# Side-chain changes in an antibody against UPF0127 protein PYRAB11210

The target was UPF0127 protein PYRAB11210 from Pyrococcus abyssi, or possibly one domain of it.

Target sequence: MGVIINESKSVKWEGKVEIADNFIKRAFGFMLRNPGHALIFILPFETRFNATIHGFFMLKSIDVIFLDSEKTVVDVTTLRPWRIYVPKKAAKYVIEGPVGLRKVLKVEVGDKVEWIT

Starting antibody Fv: VH: QVQLVQSGAEVKKPGASVKVSCKASGYTFGSYFINWVRQAPRQGLEWMGMIDPLYGSTRYAQKFKDRVTMTRDTSTSTVYMELSSLRSEDTAVYYCARNANPNPLEGFAYWGQGTLVTVSS VL: DIVMTQTPLSLSVTPGQPASISCRSSESLLDSNGFSSLYWYLHKPGQPPQLLIYLVSNLYSGVPDRFSGSGSGTDFTLKISRVEAEDVGVYYCMQISEGQYTFGGGTKVEIK

All complexes were modeled, so the structures and binding outcomes are predictions rather than measurements. H: and L: mark the binder's heavy and light chains, each numbered sequentially, and unprefixed residues belong to the target. Each mutant was compared with the parent sequence, the best design up to that point.

## The site

The starting antibody covered an aromatic patch, with H:Phe33, H:Met50, H:Arg59 and H:Pro104 gathered around His54, Phe56, Phe57 and Trp82. H:Leu105 lay against Phe49 and Thr52. In the light chain, L:Asn33 hydrogen-bonded to the Val86 backbone, and L:Glu98 formed a salt bridge with Arg83.

## H:D52N

H:D52N versus the parent sequence gave a large predicted binding advantage to the parent. H:Asp52, in CDR-H2, had rested against Phe57. Asparagine is similar in size but uncharged. The mutant could not be placed reliably, so its contacts offered no explanation.

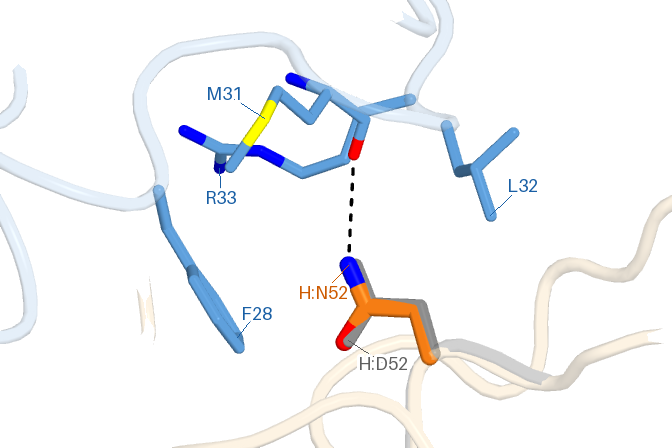
H:D52N near Phe28, Met31, Leu32 and Arg33, with the old binder overlaid on the new pose, the old side chain gray, the new one orange and target residues blue. Only one of the repeated predictions is pictured each time, with dashes for its possible hydrogen bonds; the text goes by what most predictions agree on, which may be fewer bonds.

## H:Y55D, L:N33I, L:F35E and L:E98I

Our model suggested that H:Y55D, L:N33I, L:F35E and L:E98I together greatly hindered recognition. They removed rings lying against Phe28 and Val86, along with the groups bonding to Arg33, Arg83 and the Val86 backbone. No dependable pose emerged, and any of these losses could have mattered.

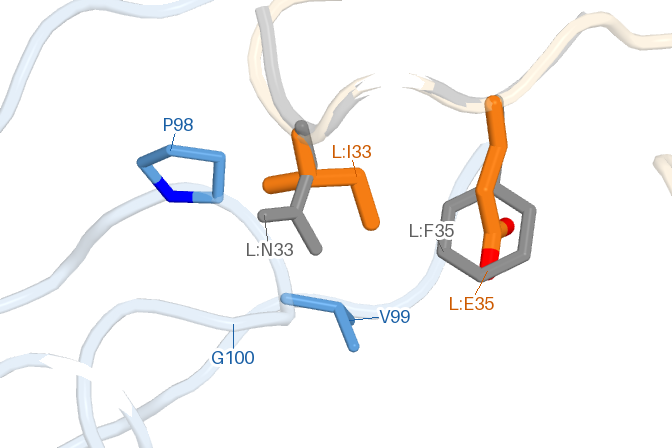
L:N33I and L:F35E with Pro98, Val99 and Gly100, the old binder overlaid on the new pose.

## H:S57A and H:L105V

Given H:S57A and H:L105V, the antibody was expected to bind about as before. Alanine kept Phe57 and added Phe28, while valine in CDR-H3 retained Phe49 and Thr52. Both positions apparently tolerated smaller nonpolar side chains.

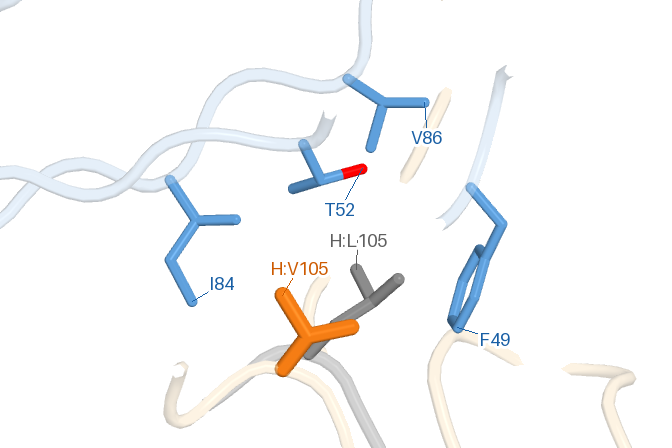
H:L105V with Phe49, Thr52, Ile84 and Val86.

## H:Y55N and H:T58I

H:Y55N with H:T58I versus the parent sequence was a predicted tie. In CDR-H2, H:Tyr55 had covered Phe28 and Gly29 and hydrogen-bonded to Arg33, whereas asparagine only grazed Phe28 and Leu32. H:Ile58 stayed peripheral. H:Leu54 came against Phe28, perhaps compensating for the missing ring.

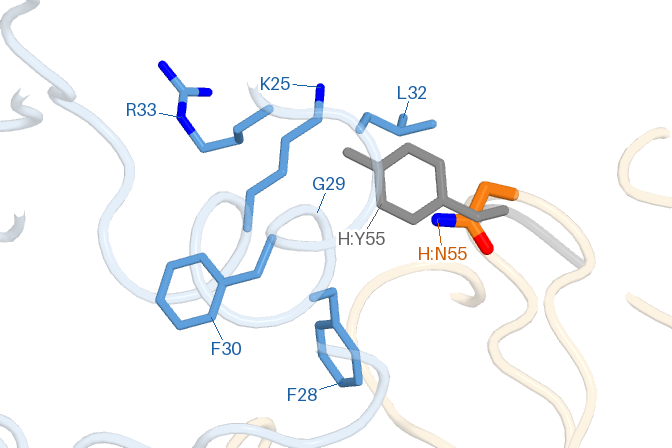
H:Y55N with Phe28, Gly29, Leu32 and Arg33.

## H:T28Q, H:D52W, H:R59L and L:Y39F

Modeling suggested that H:T28Q, H:D52W, H:R59L and L:Y39F severely impaired recognition. H:Trp52 spread across Phe28, Met31, Leu32 and Phe57, but H:Leu59 kept only Trp82, and H:Met50 also lost Phe57. H:Gln28 and L:Phe39 made no lasting contact. Poorer coverage of Phe57 may have outweighed the added hydrophobic surface.

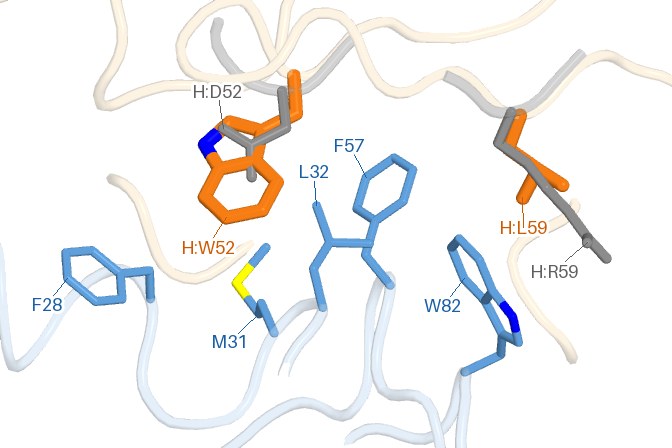
H:D52W and H:R59L with Phe28, Met31, Leu32, Phe57 and Trp82.

## H:S31G

With H:S31G, predicted binding was essentially unchanged. This CDR-H1 serine had skimmed Ile24, and glycine skimmed Arg26 instead. H:Thr28 gained Arg26 while H:Pro102 lost Ile24, suggesting an even trade.

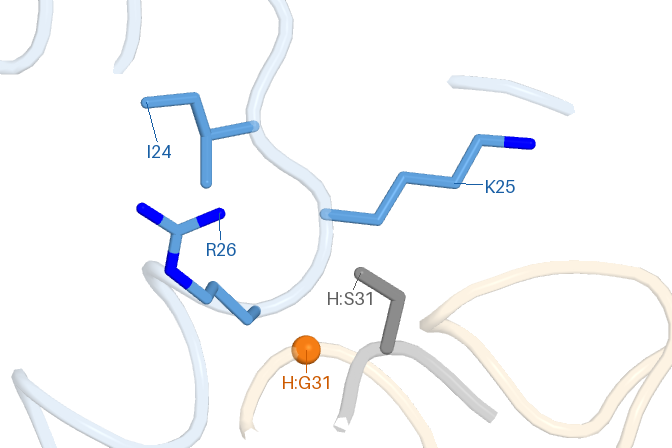
H:S31G with Ile24, Lys25 and Arg26.

## H:Y55W, H:T58V, L:F35Y and L:G99Q

Against H:Y55W, H:T58V, L:F35Y and L:G99Q, the parent sequence held the predicted advantage. H:Trp55 lacked tyrosine's hydrogen bond to Arg33 and its contact with Phe28, and H:Val58 remained marginal. L:Tyr35 hydrogen-bonded to Arg48 and L:Gln99 reached Trp82, but neighboring L:Glu98 lost its salt bridge to Arg83, possibly part of the cost.

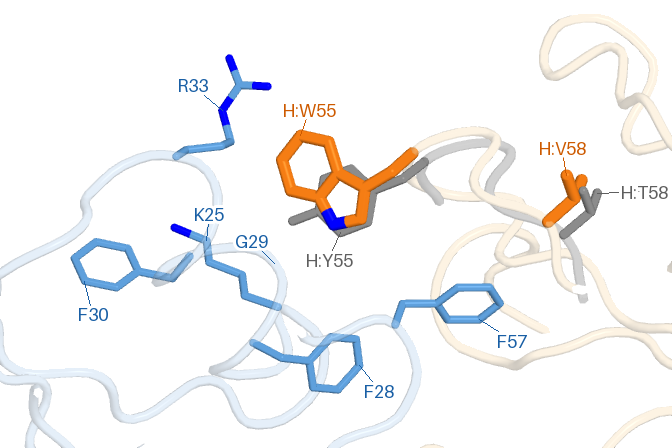
H:Y55W and H:T58V with Phe28, Gly29, Arg33 and Phe57.

## H:S31G and L:S37F

Our model suggested that H:S31G with L:S37F enhanced recognition, and this mutant became the parent sequence. In CDR-L1, L:Ser37 had scarcely reached Ile84, whereas phenylalanine laid a hydrophobic ring against it. The H:Gly31 backbone hydrogen-bonded to Arg26, which in this complex also engaged H:Gly30 and H:Asp52. Since H:S31G alone had tied, the gain probably came from the phenylalanine, by itself or in concert with the glycine.

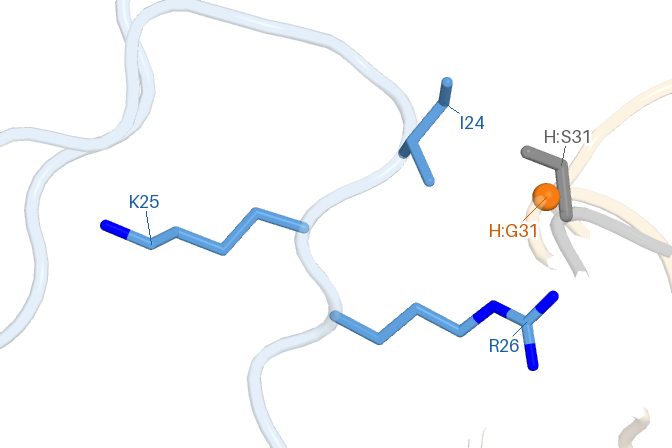
H:S31G with Ile24, Lys25 and Arg26.

## H:S57A, H:N101I, H:L105V and L:Y101F

Given H:S57A, H:N101I, H:L105V and L:Y101F, the antibody was expected to bind much like its parent. H:Ala57 added Leu32, H:Val105 traded Phe49 for Ile84, and L:Phe101 settled against Phe56, while H:Ile101 stayed at the fringe. Lost polar bonds to Arg26 may have offset the new nonpolar contacts.

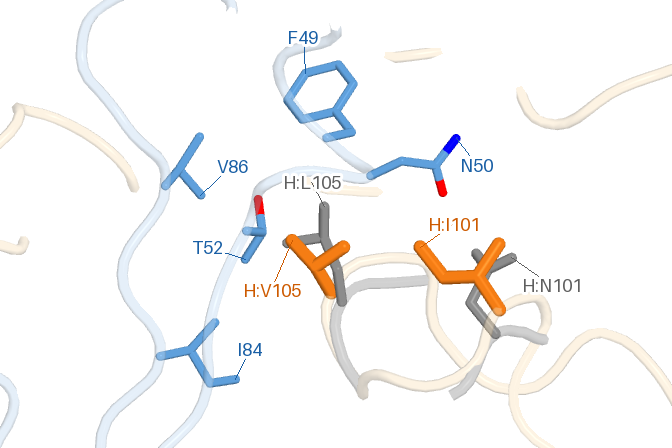
H:L105V and H:N101I with Phe49, Asn50, Thr52 and Ile84.

## H:G30T and H:E106F

H:G30T with H:E106F drew level with the parent sequence in computed binding. H:Thr30 kept the bond to Arg26, which used its backbone. H:Phe106 reached Phe49, where glutamate had found no steady partner. However, H:Asn103 lost Thr52 and H:Pro104 lost Ile84, perhaps canceling any benefit.

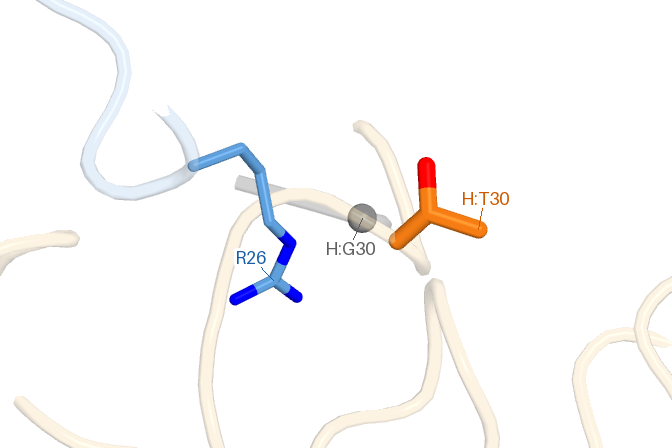
H:G30T with Arg26.

## H:G30Y, H:F33H, H:P104L and H:L105Y

The model indicated that H:G30Y, H:F33H, H:P104L and H:L105Y hindered recognition. H:Tyr30 preserved the backbone bond to Arg26. H:His33 hydrogen-bonded to Arg26 but left His54, H:Leu104 lost Ile84, and H:Tyr105 exchanged Thr52 for a hydrogen bond to Asn50. A more polar central ring and the loss of proline's rigidity may have suited the aromatic patch poorly.

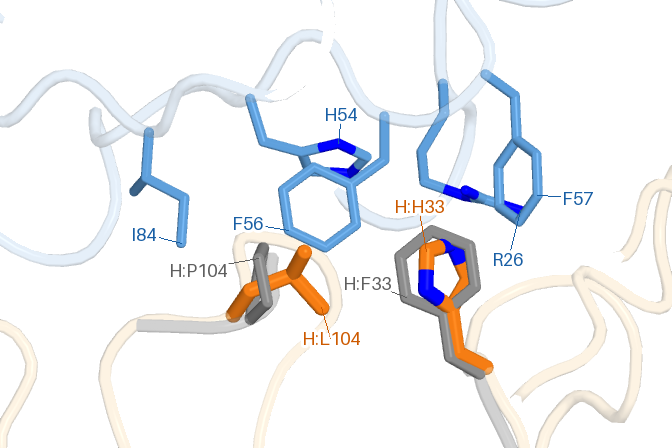
H:F33H and H:P104L with Arg26, His54, Phe56, Phe57 and Ile84.

## H:T28L, H:Y55K, H:L105T and L:N33V

With H:T28L, H:Y55K, H:L105T and L:N33V, the antibody was predicted to bind far worse. H:Leu28 added Phe23, but H:Lys55 put a positive charge beside Arg33, and H:Thr105 lost Phe49. L:Val33 still touched Tyr85 and Lys88 but could not reproduce asparagine's hydrogen bonds to Tyr85 and the Val86 backbone. Repulsion and lost bonds plausibly both contributed.

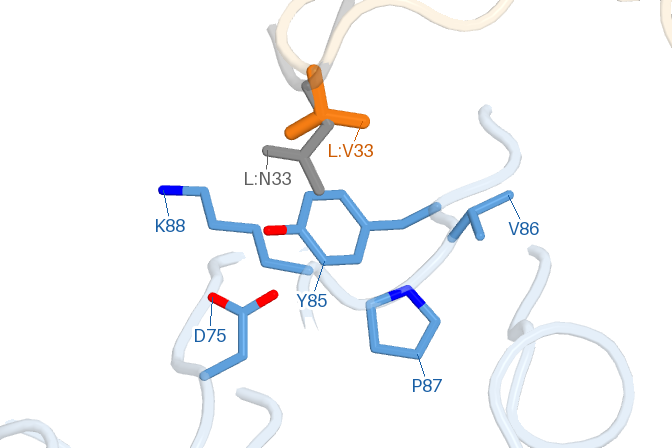
L:N33V with Tyr85, Val86 and Lys88.

## H:D52T, H:L105V, L:F35N and L:I96Y

H:D52T, H:L105V, L:F35N and L:I96Y versus the parent sequence ended in a predicted tie. H:Thr52 kept Phe57 without the salt bridge to Arg26, so a negative charge there seemed dispensable in this combination. H:Val105 lost Phe49, and L:Asn35 only brushed Arg48 and Val86. In CDR-L3, L:Tyr96 may have compensated by adding Ile84 and a hydrogen bond to the Trp82 backbone.

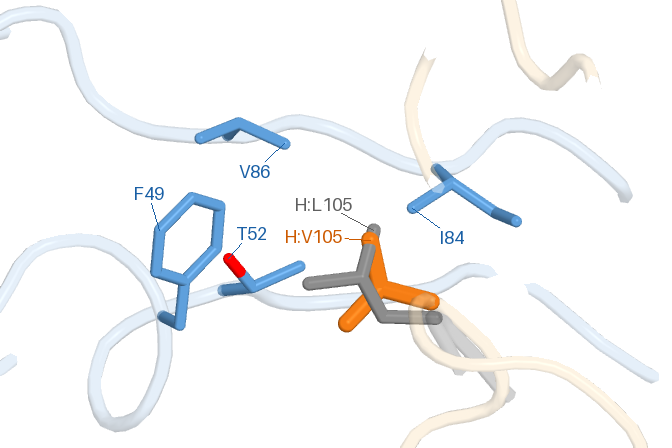
H:L105V with Phe49, Thr52, Ile84 and Val86.

## H:D52L, H:Y55N, H:N103T and H:L105I

Our model suggested that H:D52L, H:Y55N, H:N103T and H:L105I weakened recognition. H:Leu52 met Met31 in place of Arg26 and Phe57, and H:Asn55 met Phe28 in place of Gly29 and Arg33. H:Thr103 loosened from Thr52, while H:Ile105 kept leucine's partners. Reduced contact with Phe57 was again one possible cause.

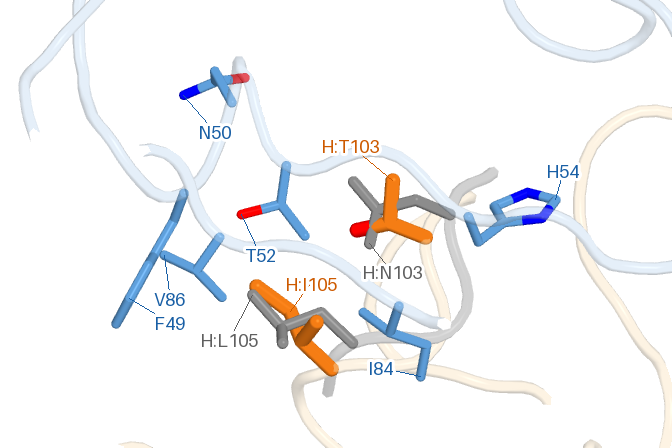
H:L105I and H:N103T with Phe49, Thr52 and His54.

## H:G30T, H:Y55L, H:S57A and L:L55V

Given H:G30T, H:Y55L, H:S57A and L:L55V, the antibody was expected to bind slightly better, and all four changes entered the parent sequence. H:Leu55 made a hydrophobic contact with Phe28, replacing tyrosine's contacts with Gly29 and Arg33, and H:Ala57 retained Phe57. H:Thr30 and L:Val55 gave up Arg26 and Phe49, respectively, so the contacts did not clearly explain the gain.

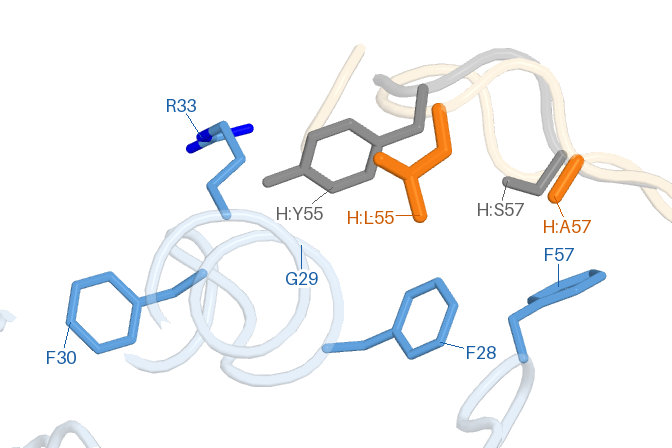
H:Y55L and H:S57A with Phe28, Gly29, Arg33 and Phe57.

## H:E106F

H:E106F versus the parent sequence gave a slight predicted advantage to the mutant, which was carried forward. A CDR-H3 glutamate without a steady partner became a ring against Phe49, probably helping to bury that nonpolar side chain. L:Val55 also met Phe49, though H:Leu55 left Phe28. The same change had only tied when paired with H:G30T earlier, so its benefit appeared to depend on context.

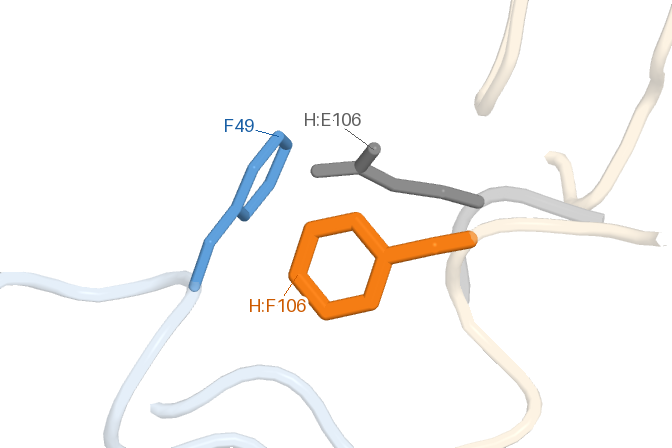
H:E106F with Phe49.

## H:L54G, H:L105I, L:S32D and L:V55L

Modeling suggested that H:L54G, H:L105I, L:S32D and L:V55L hindered recognition. Glycine removed the CDR-H2 side chain covering Phe28 and Leu32, and H:Ile105 shifted from Phe49 to Ile84. L:Asp32 had no stable partner, while L:Leu55 kept Phe49. Lost hydrophobic cover was a plausible explanation.

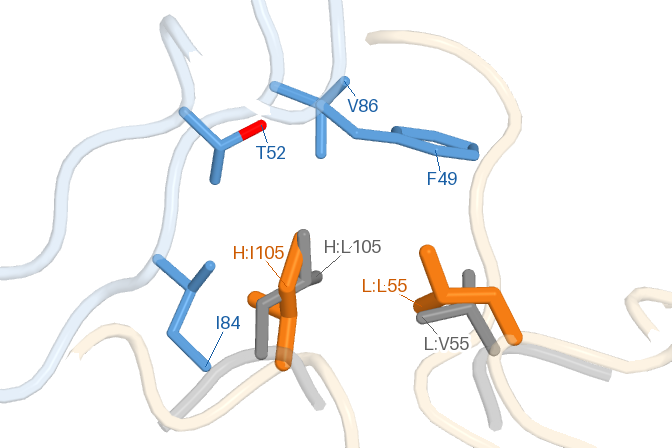
H:L105I and L:V55L with Phe49, Thr52, Ile84 and Val86.

## H:R59F and H:L105W

With H:R59F and H:L105W, the antibody was predicted to bind much worse. H:Phe59 kept Phe57 and Trp82, and H:Trp105 extended beyond Phe49 and Thr52 to Ile84 and Val86. Its neighbors H:Pro104 and H:Phe106 lost Ile84 and Phe49, respectively. The bulky indole may have crowded them out, although losing arginine could also have mattered.

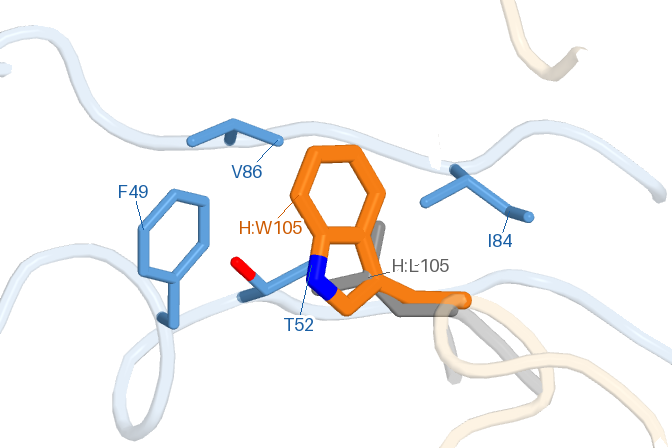
H:L105W with Phe49, Thr52, Ile84 and Val86.

## What the target wanted from a binder

The best design carried H:G30T, H:S31G, H:Y55L, H:S57A, H:E106F, L:S37F and L:L55V. Its interface was modeled with confidence, and its predicted binding was far better than that of the start.

Final sequence: VH: QVQLVQSGAEVKKPGASVKVSCKASGYTFTGYFINWVRQAPRQGLEWMGMIDPLLGATRYAQKFKDRVTMTRDTSTSTVYMELSSLRSEDTAVYYCARNANPNPLFGFAYWGQGTLVTVSS VL: DIVMTQTPLSLSVTPGQPASISCRSSESLLDSNGFSFLYWYLHKPGQPPQLLIYVVSNLYSGVPDRFSGSGSGTDFTLKISRVEAEDVGVYYCMQISEGQYTFGGGTKVEIK

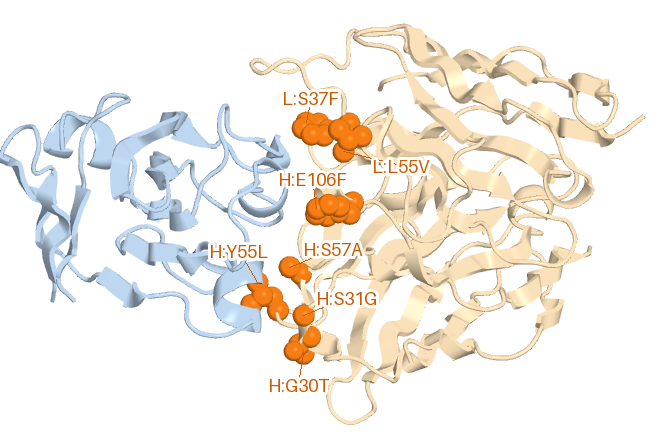
The whole final complex, with the target pale blue, the binder pale orange and side chains differing from the start as orange spheres.

The predictions favored a largely hydrophobic center, with H:Phe33, H:Met50, H:Pro104 and L:Ile96 around Phe56, and H:Asp52, H:Arg59 and a small residue such as H:Ala57 against Phe57. They also favored nonpolar cover on the flanks: L:Phe37 on Ile84 and Val86, H:Leu105 and H:Phe106 on Phe49, and H:Leu54 on Phe28 and Leu32. The best design kept polar partners too, with L:Asn33 bonding to Tyr85 and the Val86 backbone, H:Asn103 to the Thr52 backbone, and L:Glu98 to Arg83.

The predictions argued most directly against H:D52N. They also disfavored mutants with large hydrophobic replacements for H:Asp52 or H:Arg59, an aromatic ring in place of H:Leu105, a positive charge beside Arg33, or a nonpolar replacement for L:Asn33. Those warnings were less certain, because each came from several changes made together.